Side-chain replacements in a minibinder against a sunflower pseudobarrel protein

The target is a DNA-binding pseudobarrel domain-containing protein from Helianthus annuus.

Target sequence: MNKADEVILSIPSDVACKLWGVDKAPTNVMIHTDDGQIFNVWLTESKGNFFFFQGWSDATQHLRPSKGCLAVFNPLDCITFKVTYFLDGVSGSSFWTYLLRTSSHFYVIPEVIMPKTFNTSIDVISTIMIENKTFHIMIEMADGKFGFTVGIDVIVRLLQLEPGCFLIFTKYFGNYFNLKFFGKNDVEKNFFDVDVDVPSVAPIDALHEIYEEPHGPVHWFSRMAGTDFMLPDRVSEMAKLDLGLEI

Starting minibinder sequence: SIFEFFLEEFGKYDKDDYEPEVFSLDGEVSEDSEELIDLLNSMSIDEILDFIENNPEIKVLMYFTDKDGNLYLAFERRGKTFWLRLRKKR

A model of the two together, with the target as the first chain:
Amino acid sequence: MNKADEVILSIPSDVACKLWGVDKAPTNVMIHTDDGQIFNVWLTESKGNFFFFQGWSDATQHLRPSKGCLAVFNPLDCITFKVTYFLDGVSGSSFWTYLLRTSSHFYVIPEVIMPKTFNTSIDVISTIMIENKTFHIMIEMADGKFGFTVGIDVIVRLLQLEPGCFLIFTKYFGNYFNLKFFGKNDVEKNFFDVDVDVPSVAPIDALHEIYEEPHGPVHWFSRMAGTDFMLPDRVSEMAKLDLGLEI
Amino acid sequence: SIFEFFLEEFGKYDKDDYEPEVFSLDGEVSEDSEELIDLLNSMSIDEILDFIENNPEIKVLMYFTDKDGNLYLAFERRGKTFWLRLRKKR
């Protein structure tokens, strides 16, 4: 791990297994950023685990992630990943949040995504798309913010999601949302991995539609800057400058 | 309300083409929940919808439709969650 130990990022074993489990893993992969940059990154293996190493620091320097930034990787194929960064929980029309533990919780929709001045009470129902399924749940306003209050907990139970998962919402026109779930292992959950040990209280026909063979081959995964991978020195230096001005 | 949107969507269809079923979403079913399920499963679609609309203990949580045209309505009573499935007849 000579030159590679400066900045590395682990790839979840479930993702690596799906990408390379029957074939030899590639030496290099391509990482695409949202602004259209492409970085060639070397893979390394240690004790059966795979890592981005040499070249990853260049991508990190370009993106300038701060501590607590969520990076989400979409494997486009076995040698190509697209990365999206979330700053302050937001990336474009997408936002992420942890799965709340109680049904009385309010899942806040960031104001930059759904401003209070733009929406009236007449459009309080959302359409949430999860893979090929469409759900209708309420959007309510509390303390000047829009959010989901009911229905999410029903979806959570239907899909057998456990506490500690997190959610990524992407808003489209007309209060349409796409929703993705990420498990505690930071890997996207799809409904084909739902545990069969849960009592069959959900409609079988609904589960049958959820269990249809997926059209996409591989799970997305997430990584947290400052926790799952090291920050570049330049990002740390800029954070010192901001602290000096704000205090 | 979410129930009003459900009624508007279902109102586009002939209820004679649908067969209702009520069941619990929760794992263990209490005696109280079994009584409700049995009661509602003895009713017609109109009677079930009237019961849900007029019962102050019932809170409608969400609904969805599947690709076969079945409609599913989730509702809560006394902390327990139930489905109403309107299954499209062949």

Every structure and binding outcome here is predicted from a computer model of the interface, and none is measured.

Replacing binder Phe64 with Ser leaves predicted affinity about level with the starting design, which remains the reference. In the binder's second strand, Phe64 lies against target Phe135 and Ala206. Serine keeps the Phe135 contact and hydrogen bonds to the backbone of target Thr134 as the binder shifts, which may offset the loss of the ring.

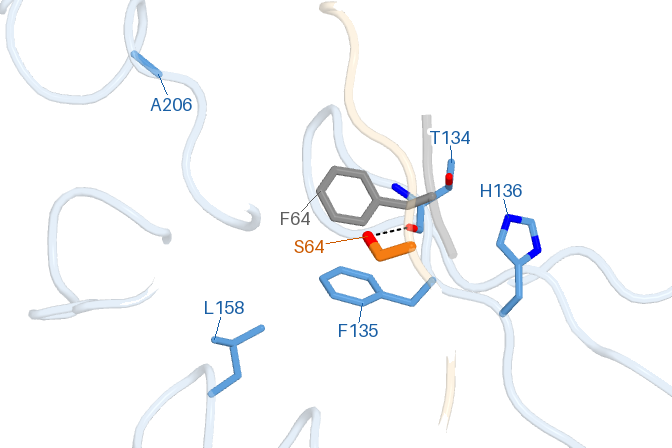
Binder Phe64 to Ser, with the old side chain in gray, the new one in orange, and target residues including Thr134, Phe135 and Ala206 in blue. Only one of the repeated predictions is pictured each time, with dashes for its possible hydrogen bonds; the discussion ignores those that don't recur across predictions.

A variant combining binder Tyr63 to Leu and Trp83 to Phe outperforms the reference in silico and takes its place. Leu63, in the second strand, retains the contact and backbone hydrogen bond with target His136. In the fourth strand, Trp83 touches target Val154 and Leu158, whereas Phe83 touches only Leu158. The binder moves, bringing its Phe5 against target His136. This comparison alone cannot assign the gain to either replacement.

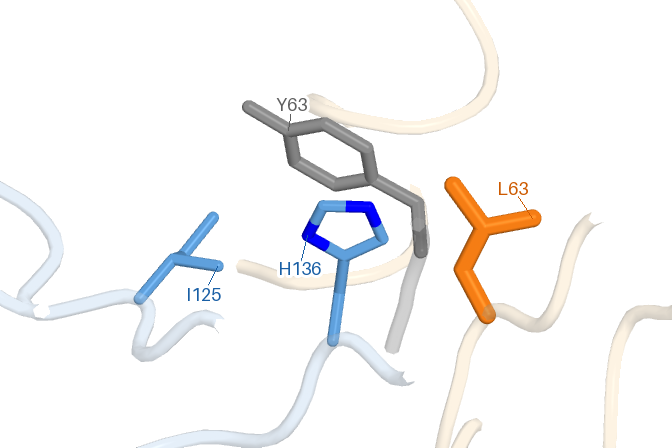
Binder Tyr63 to Leu, beside target Ile125 and His136.

Binder Thr65 to Tyr makes little difference to the prediction and is not kept. This second-strand threonine only grazes target Thr134, Ala202 and Ile204. Tyrosine rests against target His136 in a shifted pose, but the added contact brings no evident benefit.

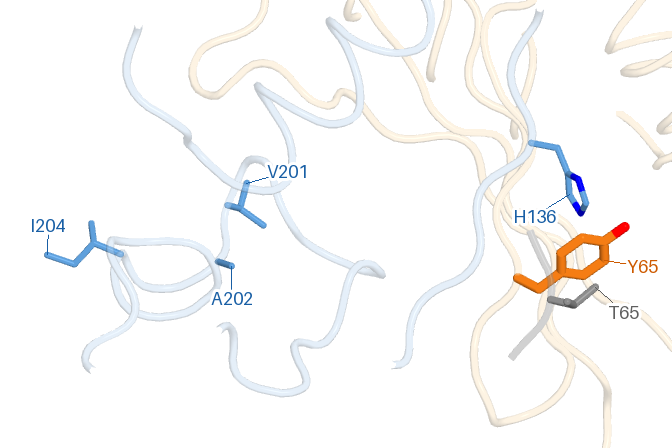
Binder Thr65 to Tyr, with target His136, Val201, Ala202 and Ile204.

With binder Phe64 to Asn, predicted affinity falls sharply, and the reference stands. Phe64 now lies against target Phe135 and Val201, while the variant cannot be placed on the target with confidence. An amide may suit these nonpolar neighbors poorly, but serine is tolerated in the starting design, so polarity alone does not explain the loss.

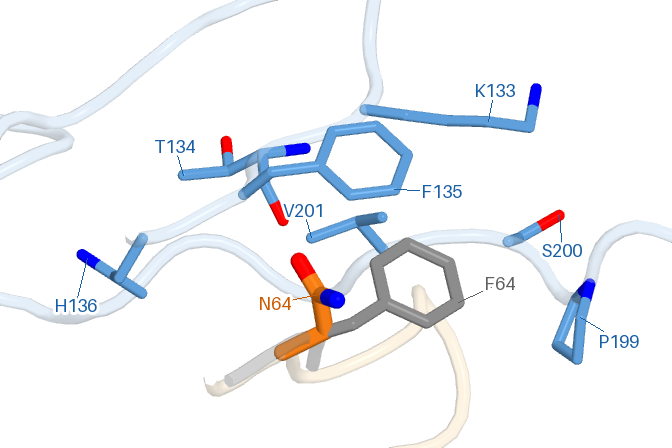
Binder Phe64 to Asn, overlaid on the reference pose near target Thr134, Phe135 and Val201.

Binder Met62 to Phe comes out far behind in the prediction and is dropped. Met62 projects from the second strand into a hydrophobic patch formed by target Phe135, Ile137, Val154 and Ile155. Phenylalanine touches all of these and target Gly151 too, so lost contacts are not the cause. The site may have too little room to hold a rigid ring comfortably.

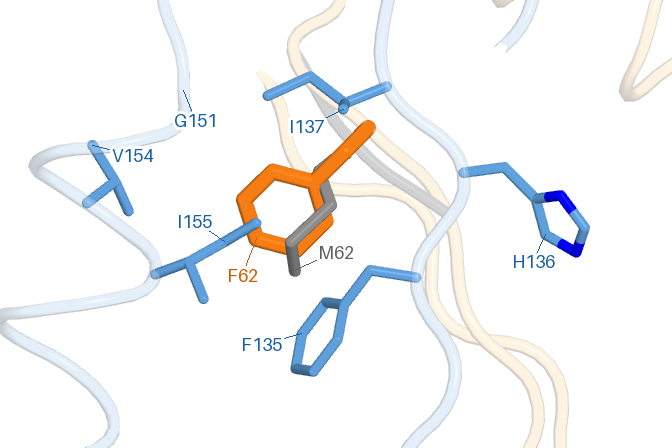
Binder Met62 to Phe, among target Phe135, Ile137, Gly151, Val154 and Ile155.

Changing binder Met62 to Val yields about the same predicted affinity, and methionine stays. Valine gives up target Ile155 but meets Gly151 and keeps the rest of the patch, while binder Phe64 gains contact with target Leu158. The site appears to accept a smaller aliphatic side chain more readily than an aromatic one.

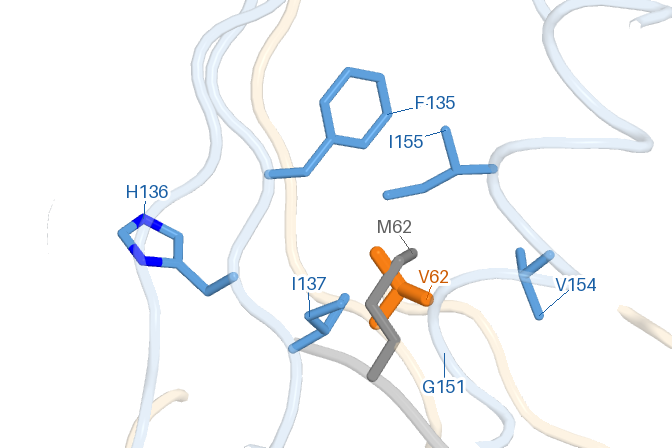
Binder Met62 to Val, among target Phe135, Ile137, Gly151, Val154 and Ile155.

Binder Leu63 to Tyr, which restores the starting residue, raises predicted affinity and gives a new reference. Both residues touch target His136 and hydrogen bond to its backbone, so the contact changes lie elsewhere. In the shifted pose, binder Phe23 reaches target Ala202 and Pro203, and binder Met62 exchanges target Ile155 for Gly151. Binder Phe5 and Leu61 lose target His136 and Val150, respectively. This variant differs from the start only by Trp83 to Phe, which points to that replacement as the useful part of the earlier pair.

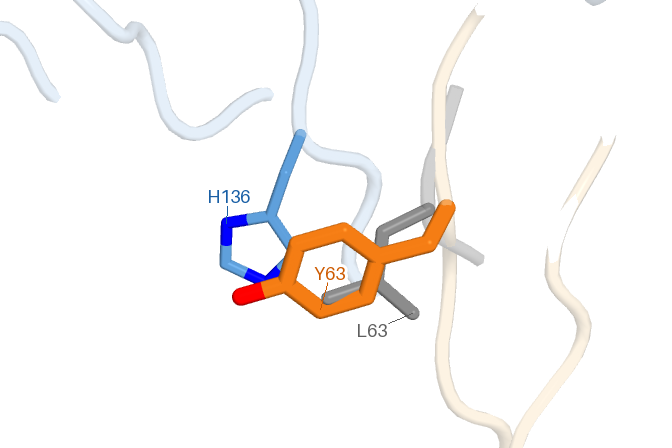
Binder Leu63 to Tyr beside target His136, with the previous binder overlaid on the new pose.

The binder Phe64 to Val variant runs about even with the reference in silico and is not adopted. Phenylalanine here contacts target Phe135 and Leu158, and valine contacts target Lys133 and Phe135. As the pose adjusts, binder Leu61 regains target Val150, while binder Phe23 leaves target Ala202 and Pro203. Both tolerated replacements at position 64 keep the Phe135 contact, suggesting that it matters more than the ring itself.

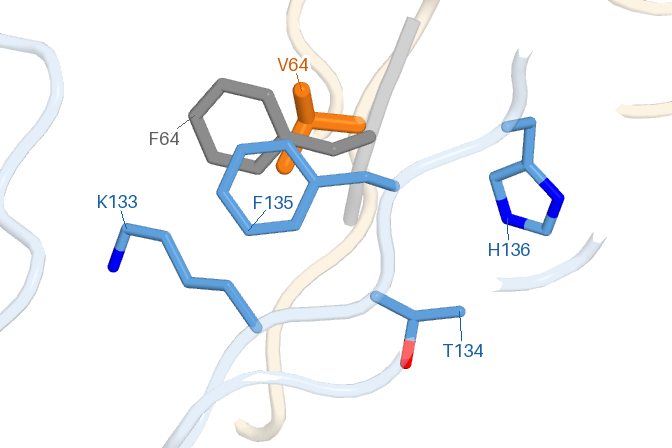
Binder Phe64 to Val near target Lys133 and Phe135, with the previous binder overlaid on the new pose.

Binder Phe83 to Val leaves the prediction essentially unchanged, so phenylalanine is retained. Its ring lies against target Val154 and Leu158, whereas valine makes no lasting contact. Binder Leu25 moves from target Arg157 to Leu158, perhaps covering some of the vacated nonpolar surface.

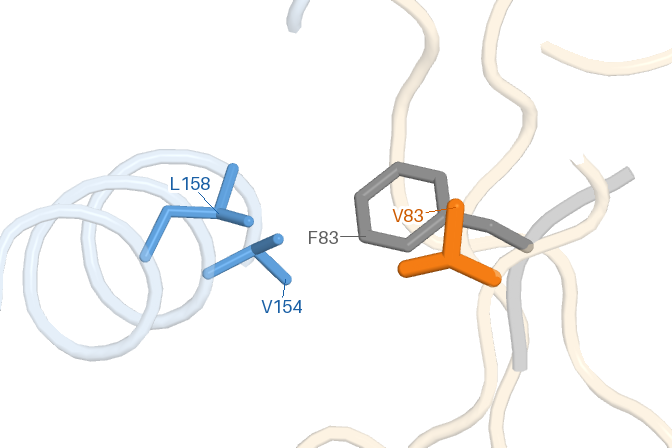
Binder Phe83 to Val, with target Val154 and Leu158.

For binder Gly27 to Lys, predicted affinity holds steady and the reference is unchanged. The loop glycine just brushes target Pro199, and lysine finds no stable partner. New contacts elsewhere, including those of binder Phe64 and Tyr72 with target Ile210, produce no net gain.

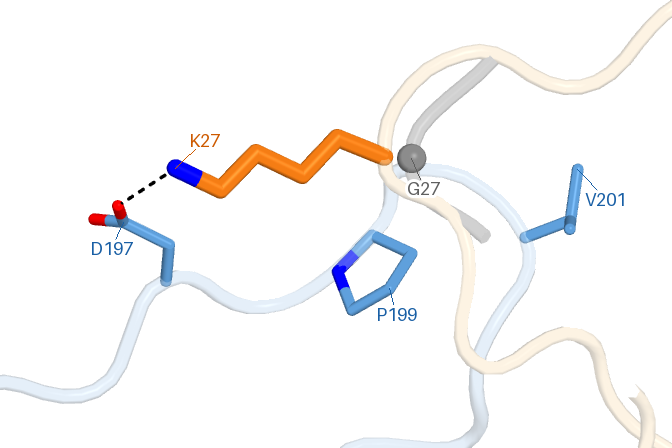
Binder Gly27 to Lys, with target Asp197, Pro199 and Val201.

Binder Thr65 to Val underperforms in silico and is set aside. In the current reference, Thr65 forms a backbone-to-backbone hydrogen bond with target Thr134, a residue that valine only skims. The binder shifts, and its Phe23 loses target Ala202 and Pro203. Because the lost bond belongs to the backbone, swapping the hydroxyl for a methyl probably acts indirectly, through the seating of the strand.

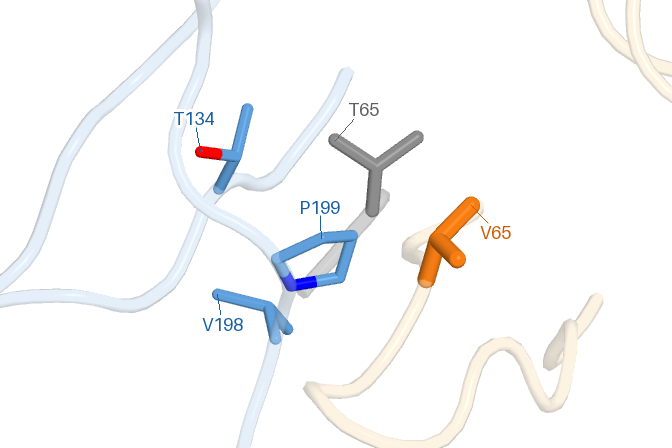
Binder Thr65 to Val, with target Thr134, Val198 and Pro199.

Together, binder Val29 to Phe and Thr65 to Tyr come out behind in the prediction, and neither is carried forward. Loop position 29 has no persistent target contact before or after. Tyr65 loses the backbone bond to target Thr134, and binder Phe23 again parts from target Ala202 and Pro203. Tyr65 is neutral in the earlier reference, which lacks that bond, so its cost may depend on the pose, although an effect of Phe29 cannot be excluded.

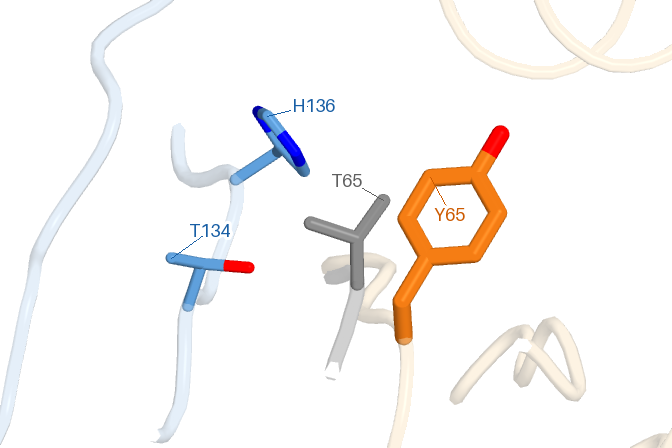
Binder Thr65 to Tyr, beside target Thr134 and His136.

With binder Arg85 to Ile, predicted affinity rises, and the variant becomes the reference. This fourth-strand arginine makes only marginal contact with target Asp205 and Ala206, and isoleucine is similarly peripheral to target Ala206 and Leu207. The benefit may come from nonpolar packing elsewhere: binder Phe23 trades target Ala202 for Leu207, binder Met62 regains target Ile155, and binder Phe64 reaches target Ile210.

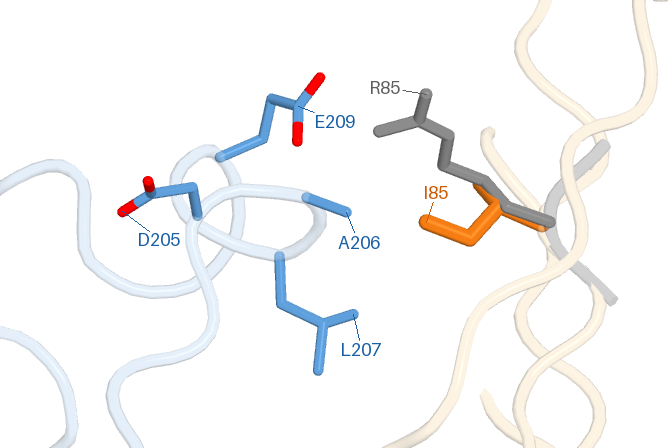
Binder Arg85 to Ile, with target Asp205, Ala206, Leu207 and Glu209.

Returning binder Phe83 to Trp lowers predicted affinity, so Phe83 stays. Either ring touches target Val154, Leu158 and Leu207. With tryptophan, binder Arg87 gains target Ala206, but binder Phe64 loses target Leu158, and binder Lys67 loses its contact and backbone hydrogen bond with target Asn132. Since valine is tolerated here, the bulk of the indole is a plausible cause.

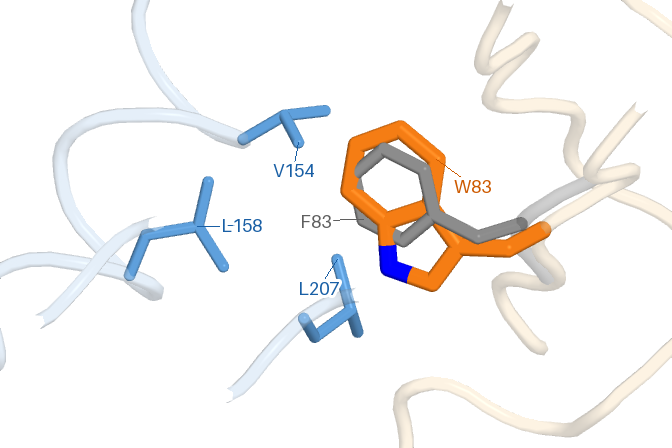
Binder Phe83 to Trp, with target Val154, Leu158 and Leu207.

The pairing of binder Glu21 to Lys with Ile85 to Tyr comes out ahead in the prediction, and both are kept. In the first strand, Glu21 scarcely reaches target Ala206, whereas Lys21 rests on target Pro203. Tyr85 replaces the glancing contacts of isoleucine by lying along target Pro203, Asp205 and Ala206 and hydrogen bonding to Asp205. Lysine may also suit this acidic stretch better than glutamate, though binder Asp66 now approaches the like-charged target Glu209. The contributions of the two replacements are not separated.

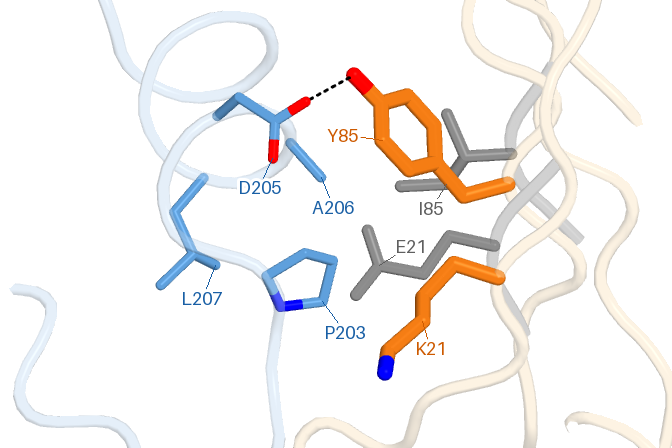
Binder Ile85 to Tyr and Glu21 to Lys, with target Pro203, Asp205, Ala206 and Leu207.

This last variant is the best overall. It carries Lys21, Phe83 and Tyr85 in place of the starting residues, far outperforms the start in silico, and has a confidently predicted interface.

Final minibinder sequence: SIFEFFLEEFGKYDKDDYEPKVFSLDGEVSEDSEELIDLLNSMSIDEILDFIENNPEIKVLMYFTDKDGNLYLAFERRGKTFFLYLRKKR

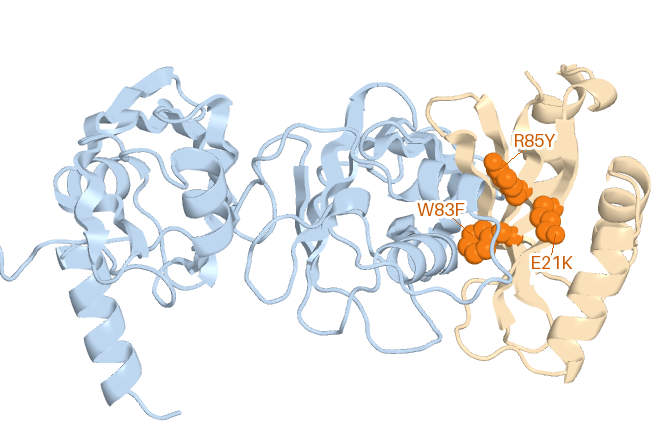
The final complex, with the target in pale blue, the binder in pale orange, and side chains that differ from the start as orange spheres.

Against this target, the predictions favor a binder strand that pairs with the backbone of target Thr134 and His136, with tyrosine preferred to leucine at binder position 63 and threonine to valine at 65. The hydrophobic surface around target Phe135, Val154 and Leu158 is well served by methionine or valine at binder position 62 and phenylalanine at 64 and 83, although each of the latter also accepts valine. Along target Pro203 to Ala206, the favored arrangement is binder Phe23 for nonpolar contact, together with Lys21 and a hydrogen-bonding Tyr85. The predictions argue against phenylalanine at binder position 62, asparagine at 64, tryptophan at 83, and replacements at 65 that break the backbone pairing with target Thr134.